User: The target is an HTH hxlR-type domain-containing protein.

Target sequence: MDVKNSCDDPCPIARSLAVAGDAWSILILRDAHAGIARFDQFRKSLGIAPTMLTRRLAALTEEGLLEKRRYSEHPPREEYLLTAAGRDFLPVLFMIGAWGRQYRGGGKLTRFFDAQTGTEIKAVAVDEITGAKIGTRPMRIVTPDES

Starting minibinder sequence: MEKTFKTREEFEEFLKTVTPENSYTLNLLGEPFVLFRDDETGKIMVESIPVEEKDKEFDEGFEEGKVSVEPN

Predicted structure:
């Protein structure tokens, strides 16, 4: 699903979708957070056509969520590493997963654990100021140039 | 089924059979790559690099007997 040219849209969600609003882009970022970095690894994990994988990796690199790094010279090999912006996408992936687990659950699902405590990670979104879960307090929407 | 190539000519004949709908694991100098034909440019790609930009690696690979493919 392509969004229109949304980088100038005042909606931050629309701006985010212009960069990561494609299913393959989301799944590539998921795999990158799981430690996948090589083209062949992404292809095997996703079953994605190589032409599409080339396009999506190039786009994520251009938009600054991944960066290419050469890690071998003989033969030359590159990997796609998360940038700071790419690493900061992890909570977004967790919230997508939390919604999916609740409303698209069934069968065995991938589970995530804190590596030090051994406890399962349960993601929730909260307002930083109030501590309240998002969606539980009244909300008002303000757009730019609105008085 | 894996196929090893002894010469550049043999490999180039194989490349003529690669379409956007079929991709291969290319084993080159002991490392696996994805080999495919880009459907926009028509170029044969070794992952993000056009195949012709890897001539040195392929020359070495042919000398060492380390150029092979298998279907994905």
């Amino acid at each position: 699903m392509d969004v229109k040219n949304s980088c100038d849209d005042p909606c931050p969600i629309a701006r985010s979708l212009a960069v990561a609003g494609d299913a393959w882009s989301i799944l590539i970022l998921r795999d990158a957070h799981a430690g996948i970095a090589r083209f062949d690894q992404f292809r095997k994990s996703l079953g994605i056509a190589p032409t599409m994988l080339t396009r999506r990796l190039a786009a994520l690199t251009e938009e600054g969520l991944l960066e290419k790094r050469r890690y071998s010279e003989h033969p030359p090999r590159e990997e796609y590493l998360l940038t700071a912006a790419g690493r900061d996408f992890l909570p977004v992936l967790f919230m997508i997963g939390a919604w999916g687990r609740q409303y698209r659950g069934g069968g065995k699902l991938t589970r995530f654990f804190d590596a030090q405590t051994g406890t399962e990670i349960k993601a929730v979104a909260v307002d930083e100021i109030t501590g309240a879960k998002i969606g539980t307090r009244p909300m008002r929407i303000v757009t730019p140039d609105e008085s | 089924m894996e196929k090893t190539f002894k010469t550049r000519e043999e490999f180039e004949e194989f490349l003529k059979t690669v379409t956007p709908e079929n991709s291969y694991t290319l084993n080159l100098l002991g490392e696996p790559f994805v080999l495919f034909r880009d459907d926009e440019t028509g170029k044969i790609m070794v992952e993000s690099i056009p195949v012709e930009e890897k001539d040195k690696e392929f020359d070495e690979g042919f000398e060492e007997g380390k150029v092979s493919v298998e279907p994905n």

All structures and binding outcomes here are predictions from modeled complexes, not measurements.

Would the binder mutant Phe36 to Trp be a stronger or a weaker candidate for binding the target?

Model: Far weaker, the prediction says. Phe36, on the binder's third strand, rests against the target's Pro50 and Thr51. With tryptophan there, no reliable binding arrangement emerges, perhaps because the larger ring does not fit. The starting design remains the running best.

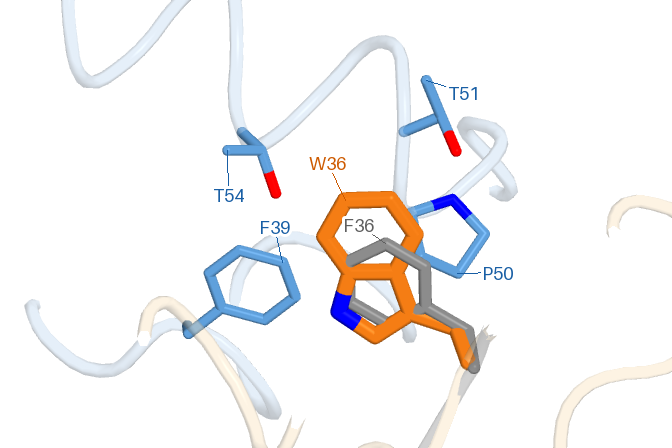
Phe36 to Trp laid onto the earlier pose, with the old side chain gray, the new one orange, and target residues Phe39, Pro50, Thr51 and Thr54 blue. In every panel, a dashed line is a polar contact in that particular model; the description keeps to bonds found in a majority of the models.

User: If Lys54 to Phe and Glu57 to Trp were made, would binding suffer?

Model: No, predicted binding would improve. Both sit on the binder's second helix. Lys54 only grazes the target's Pro76, whereas Phe54 lies against Pro75 and Pro76. Glu57 touches only Pro76, whereas Trp57 covers His74 through Pro76. Aromatic faces stack well on proline rings, which probably suits this target loop. Both mutations enter the running best.

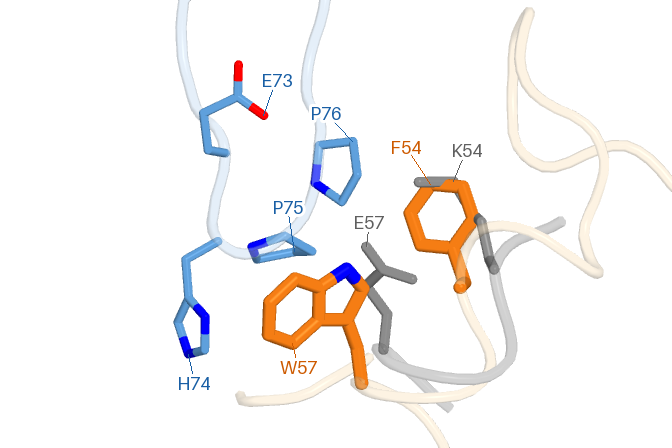
Lys54 to Phe and Glu57 to Trp beside target residues Glu73, His74, Pro75 and Pro76.

User: Is it true that Pro32 to Tyr with Glu47 to Asp would leave binding unaffected?

Model: No, binding is predicted to rise. Tyr32, on the third strand, keeps proline's backbone hydrogen bond to the target's Arg77. In a binder loop, Asp47 keeps glutamate's contact with the target's Phe39 and salt bridge to Arg77, despite lying near the like-charged Asp40. Such similar contacts leave the gain unexplained. Both mutations are carried forward.

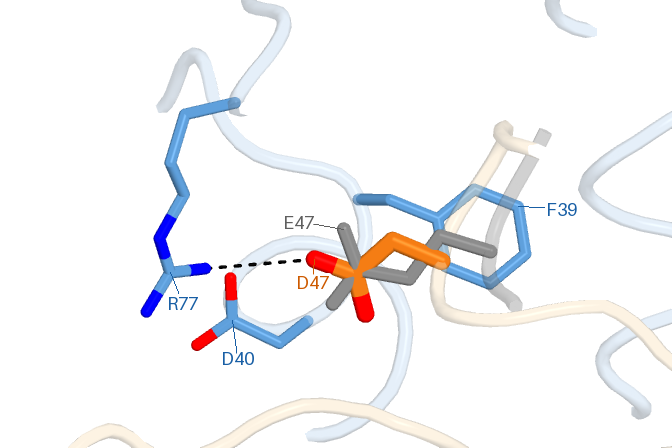
Glu47 to Asp with target residues Phe39, Asp40 and Arg77.

User: Would Ser23 to Met with Trp57 to His make a stronger or a weaker candidate?

Model: Weaker, by the prediction. The binder's loop residue Ser23 touches the target's Pro50, and methionine also reaches Arg43. His57 still meets the target's His74 through Pro76, but trades tryptophan's packing against Glu73 for a hydrogen bond to its backbone. Nothing here clearly accounts for the decline, and neither mutation is kept.

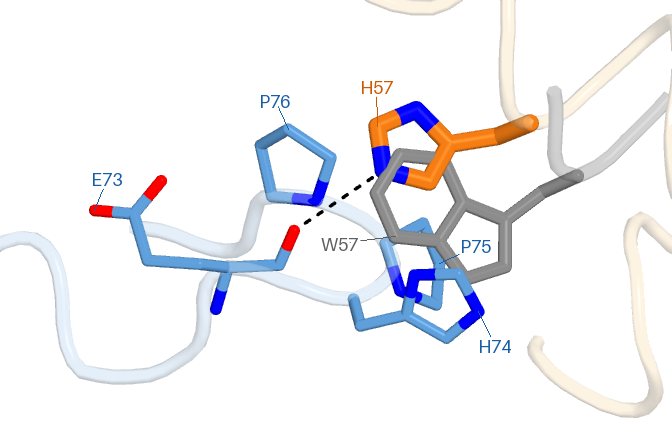
Trp57 to His beside target residues Glu73 through Pro76.

User: If Asp39 to Gln and Trp57 to Leu were made, would binding suffer?

Model: No, it is expected to hold steady. In a binder loop, Gln39 stays against the target's Thr51 but gives up aspartate's salt bridge to Arg55. Leu57 retains only the target's His74 and Pro75, and the binder's Phe54 slips off Pro75. The lost contacts appear dispensable here. The running best is unchanged.

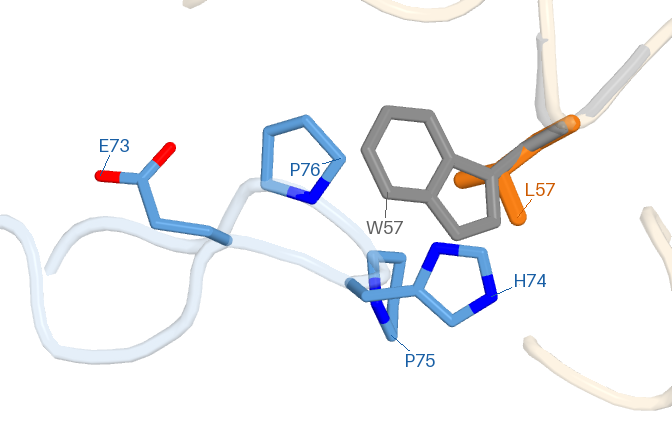
Trp57 to Leu beside target residues Glu73 through Pro76.

User: Is it true that Glu31 to Asp with Asp38 to Pro would leave binding unaffected?

Model: No, modeled binding drops sharply. Both lie on the third strand, where Glu31 touches the target's Pro75 and pairs with Arg77, while Asp38 only brushes Thr51 and Thr54. Neither replacement holds a lasting contact. The binder shifts, and its Asp39 loses the salt bridge to the target's Arg55. Proline may distort the strand, or the shorter acid may fall short. Both are set aside.

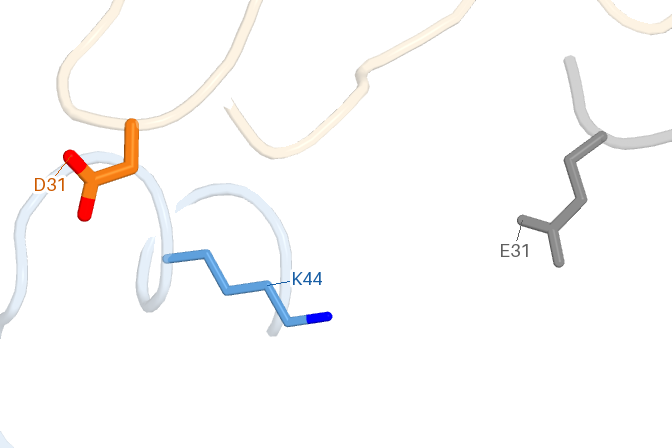
Glu31 to Asp with target residue Lys44, the old binder laid onto the new pose.

User: Would Asp47 to Phe with Ile49 to Val be a stronger or a weaker candidate?

Model: Much weaker, as modeled. These binder loop residues both meet the target's Arg77: Asp47 forms a salt bridge, and Ile49 lies along Pro76 through Glu78. The mutant yields no convincing complex. Losing the charge, adding a ring or trimming the isoleucine could each contribute. The running best stands.

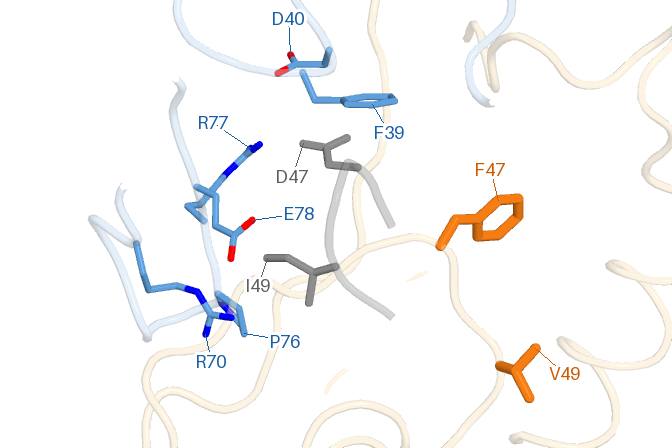
Asp47 to Phe and Ile49 to Val laid onto the earlier pose, near target residues Phe39, Pro76, Arg77 and Glu78.

User: If Phe36 to Tyr and Phe54 to Met were made, would binding suffer?

Model: Yes, predicted binding would suffer badly. In the running best, Phe36 nestles against the target's Phe39, Pro50 and Thr51, and Phe54 against Pro75 and Pro76. The mutant cannot be placed with confidence. An added hydroxyl may not suit the first patch, and flexible methionine may replace a flat ring poorly at the second. Neither is kept.

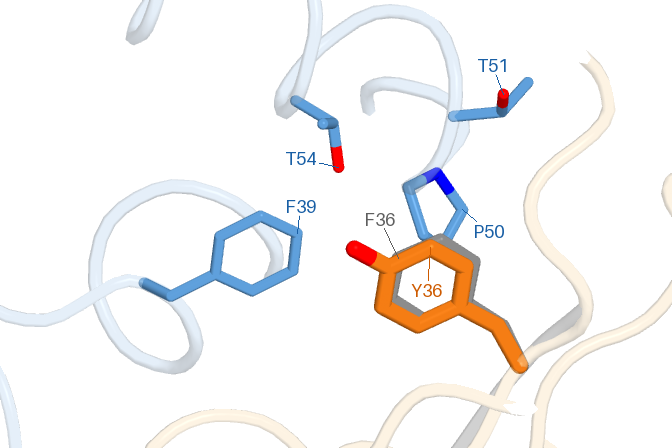
Phe36 to Tyr laid onto the earlier pose, with target residues Phe39, Pro50, Thr51 and Thr54.

User: Is it true that Trp57 to Asp would leave binding unaffected?

Model: Yes, essentially unaffected in the prediction. Tryptophan spans the target's Glu73 through Pro76, while aspartate touches only Pro75, so that broad contact seems to add little. This hints that Phe54 mattered more when the two aromatics arrived together, without proving it. Trp57 stays.

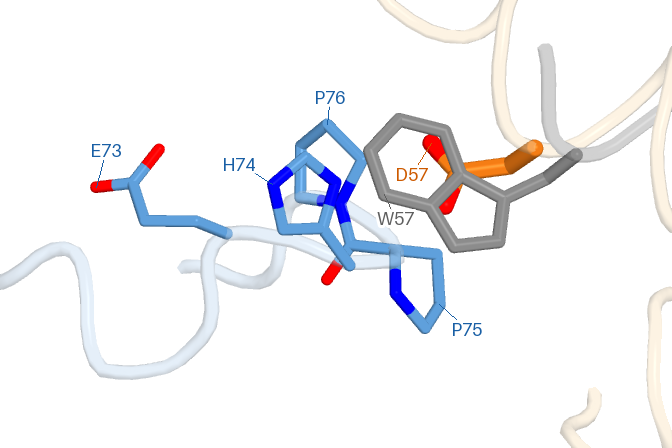
Trp57 to Asp beside target residues Glu73 through Pro76.

User: Would Glu31 to Asp alone be a stronger or a weaker candidate?

Model: Neither; it is predicted to be equivalent. The shorter acid only skims the target's Pro75 and Arg77, so glutamate's salt bridge looks optional. That points to Asp38 to Pro, alone or in combination, as the likely trouble in the earlier pair. Glu31 is retained.

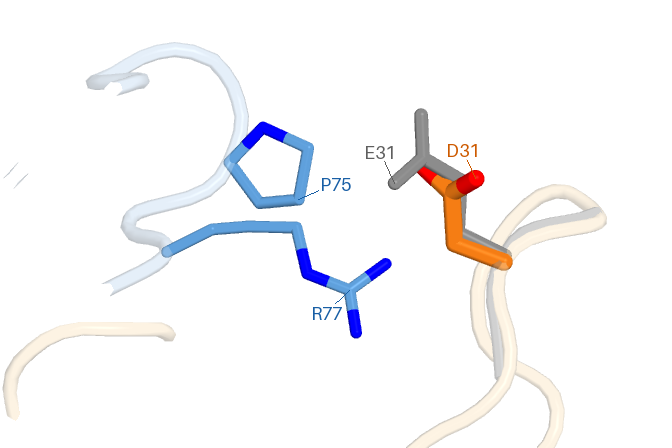
Glu31 to Asp with target residues Pro75 and Arg77.

User: If Asp47 to Lys were made, would binding suffer?

Model: Yes, severely, according to the prediction. Aspartate touches the target's Phe39 and pairs with Arg77, whereas lysine leaves no dependable bound arrangement. A positive charge might suit the target's nearby Asp40, but repulsion from Arg77 plausibly outweighs that. Asp47 stays.

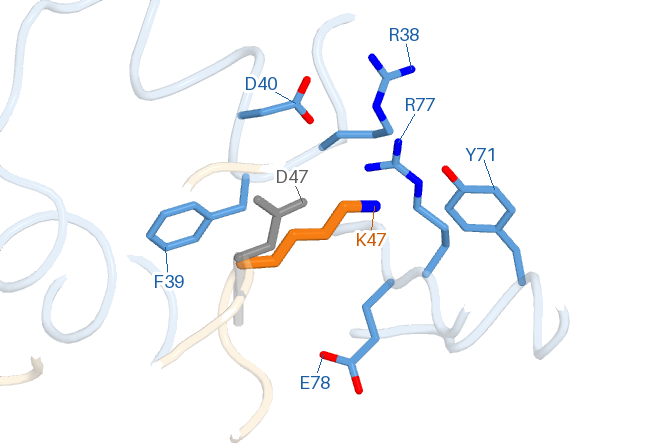
Asp47 to Lys laid onto the earlier pose, near target residues Arg38, Phe39, Asp40 and Arg77.

User: Is it true that Ser23 to Arg with Asp47 to Glu would leave binding unaffected?

Model: No, computed binding falls steeply. Arg23 abandons serine's contact with the target's Pro50 and presses against Arg43, bringing positive charges together. Glu47 preserves the contacts with the target's Phe39 and Arg77, but the binder's Val34 comes off Pro50. Repulsion and the longer acid may both unsettle the fit. Neither is adopted.

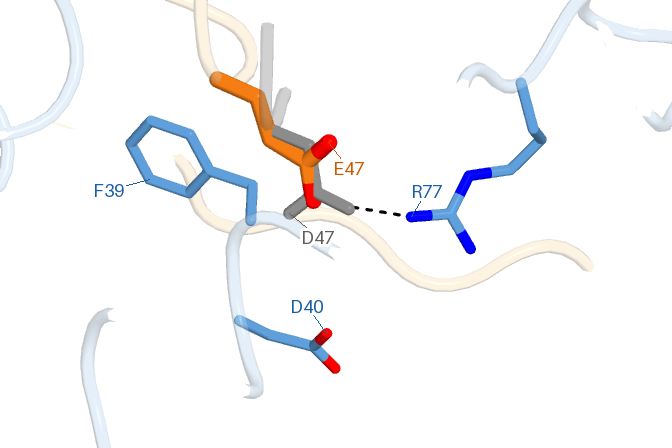
Asp47 to Glu with target residues Phe39, Asp40 and Arg77.

User: Would Asp38 to His with Phe54 to His be a stronger or a weaker candidate?

Model: Far weaker, the modeling suggests. His38 settles against the target's Thr51, which aspartate hardly reaches, but His54 loses phenylalanine's hold on Pro75 and Pro76. The binder's Glu53 also loses a salt bridge to the target's Arg70. A polar ring may suit the prolines poorly, though His38 could share the blame. The running best stands.

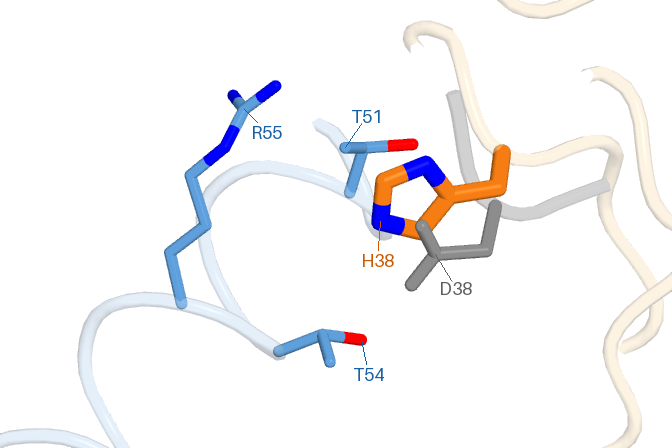
Asp38 to His with target residues Thr51, Thr54 and Arg55.

User: If Tyr32 to Pro were made, would binding suffer?

Model: No, binding is actually predicted to improve. Either residue makes the backbone hydrogen bond to the target's Arg77, and the binder's Glu60 gains a hydrogen bond to the target's His74. Proline may hold the backbone in a favorable shape. The reversal also suggests that Asp47 drove the gain when it arrived with Tyr32. Pro32 returns to the running best.

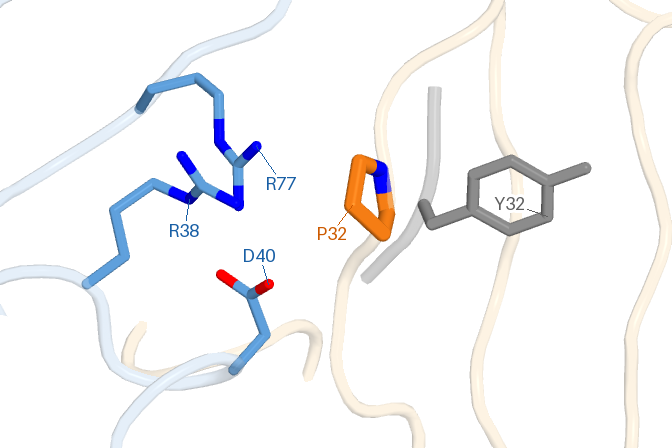
Tyr32 to Pro with target residues Arg38, Asp40 and Arg77.

User: Is it true that Ile49 to Leu would leave binding unaffected?

Model: Yes, predicted binding is about the same. Isoleucine touches the target's Pro76 and Glu78, while leucine keeps only Glu78. The binder's Glu60 also loses its new hydrogen bond, so that bond probably matters little. Ile49 remains.

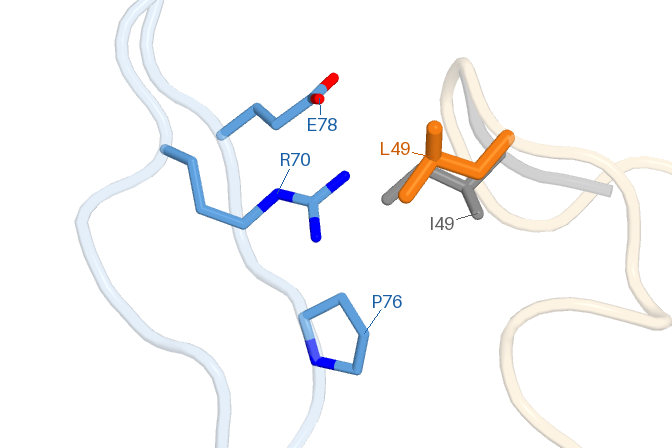
Ile49 to Leu with target residues Arg70, Pro76 and Glu78.

User: Would the Glu70 to Val mutant be a stronger or a weaker candidate?

Model: Neither; it looks equivalent as modeled. This position on the binder's fifth strand makes no lasting target contact with either side chain, which fits the outcome. The mutation is not carried forward.

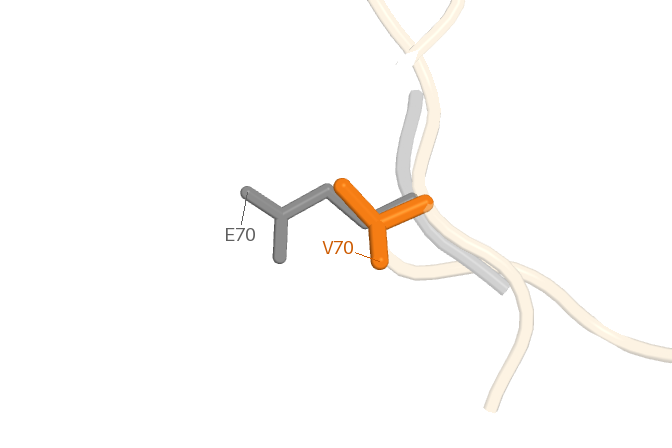
Glu70 to Val, with no target residue close enough to draw.

User: If Phe36 to Thr and Asn72 to Glu were made, would binding suffer?

Model: Yes, it is expected to suffer greatly. Thr36 touches the target's Pro50 but loses Phe39 and Thr51. At the binder's end, Glu72 adds a salt bridge to the target's Arg43, which asparagine merely touches. Meanwhile the binder's Asp47 loses its pairing with the target's Arg77. The new bridge apparently cannot offset these losses, and neither mutation is kept.

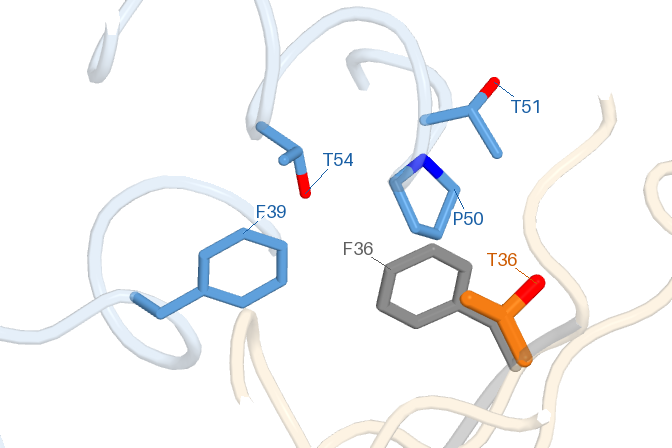
Phe36 to Thr with target residues Phe39, Pro50, Thr51 and Thr54.

User: Which design is best overall?

Model: The one carrying Glu47 to Asp, Lys54 to Phe and Glu57 to Trp. It is predicted to bind far better than the start, with a confidently modeled interface.

Final sequence: MEKTFKTREEFEEFLKTVTPENSYTLNLLGEPFVLFRDDETGKIMVDSIPVEEFDKWFDEGFEEGKVSVEPN

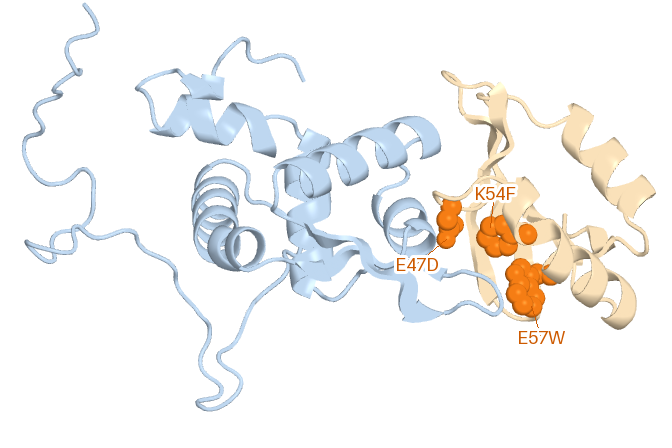
The final complex, with the target pale blue, the binder pale orange and side chains that differ from the start as orange spheres.

User: What does this target want from a binder?

Model: The predictions favor nonpolar packing on two target patches, with an acid facing Arg77. On the patch around Phe39 and Pro50, they favor keeping the binder's Val34 and Phe36, although Val34 is never varied. Tryptophan at 36 fares badly alone, as do tyrosine and threonine in paired mutants. On the target's Pro75 and Pro76, they appear to favor phenylalanine at binder position 54, though that evidence comes only from pairs. Toward the target's Arg77, they favor the binder's short Asp47 for the salt bridge and Pro32 for the backbone hydrogen bond.

Binder positions 31, 49, 57 and 70 each tolerate a single substitution, so a visible contact, where there is one, need not be essential. The predictions argue against lysine at 47 and, less certainly because other mutations accompany them, against phenylalanine at 47, proline at 38 and long or positive side chains at 23.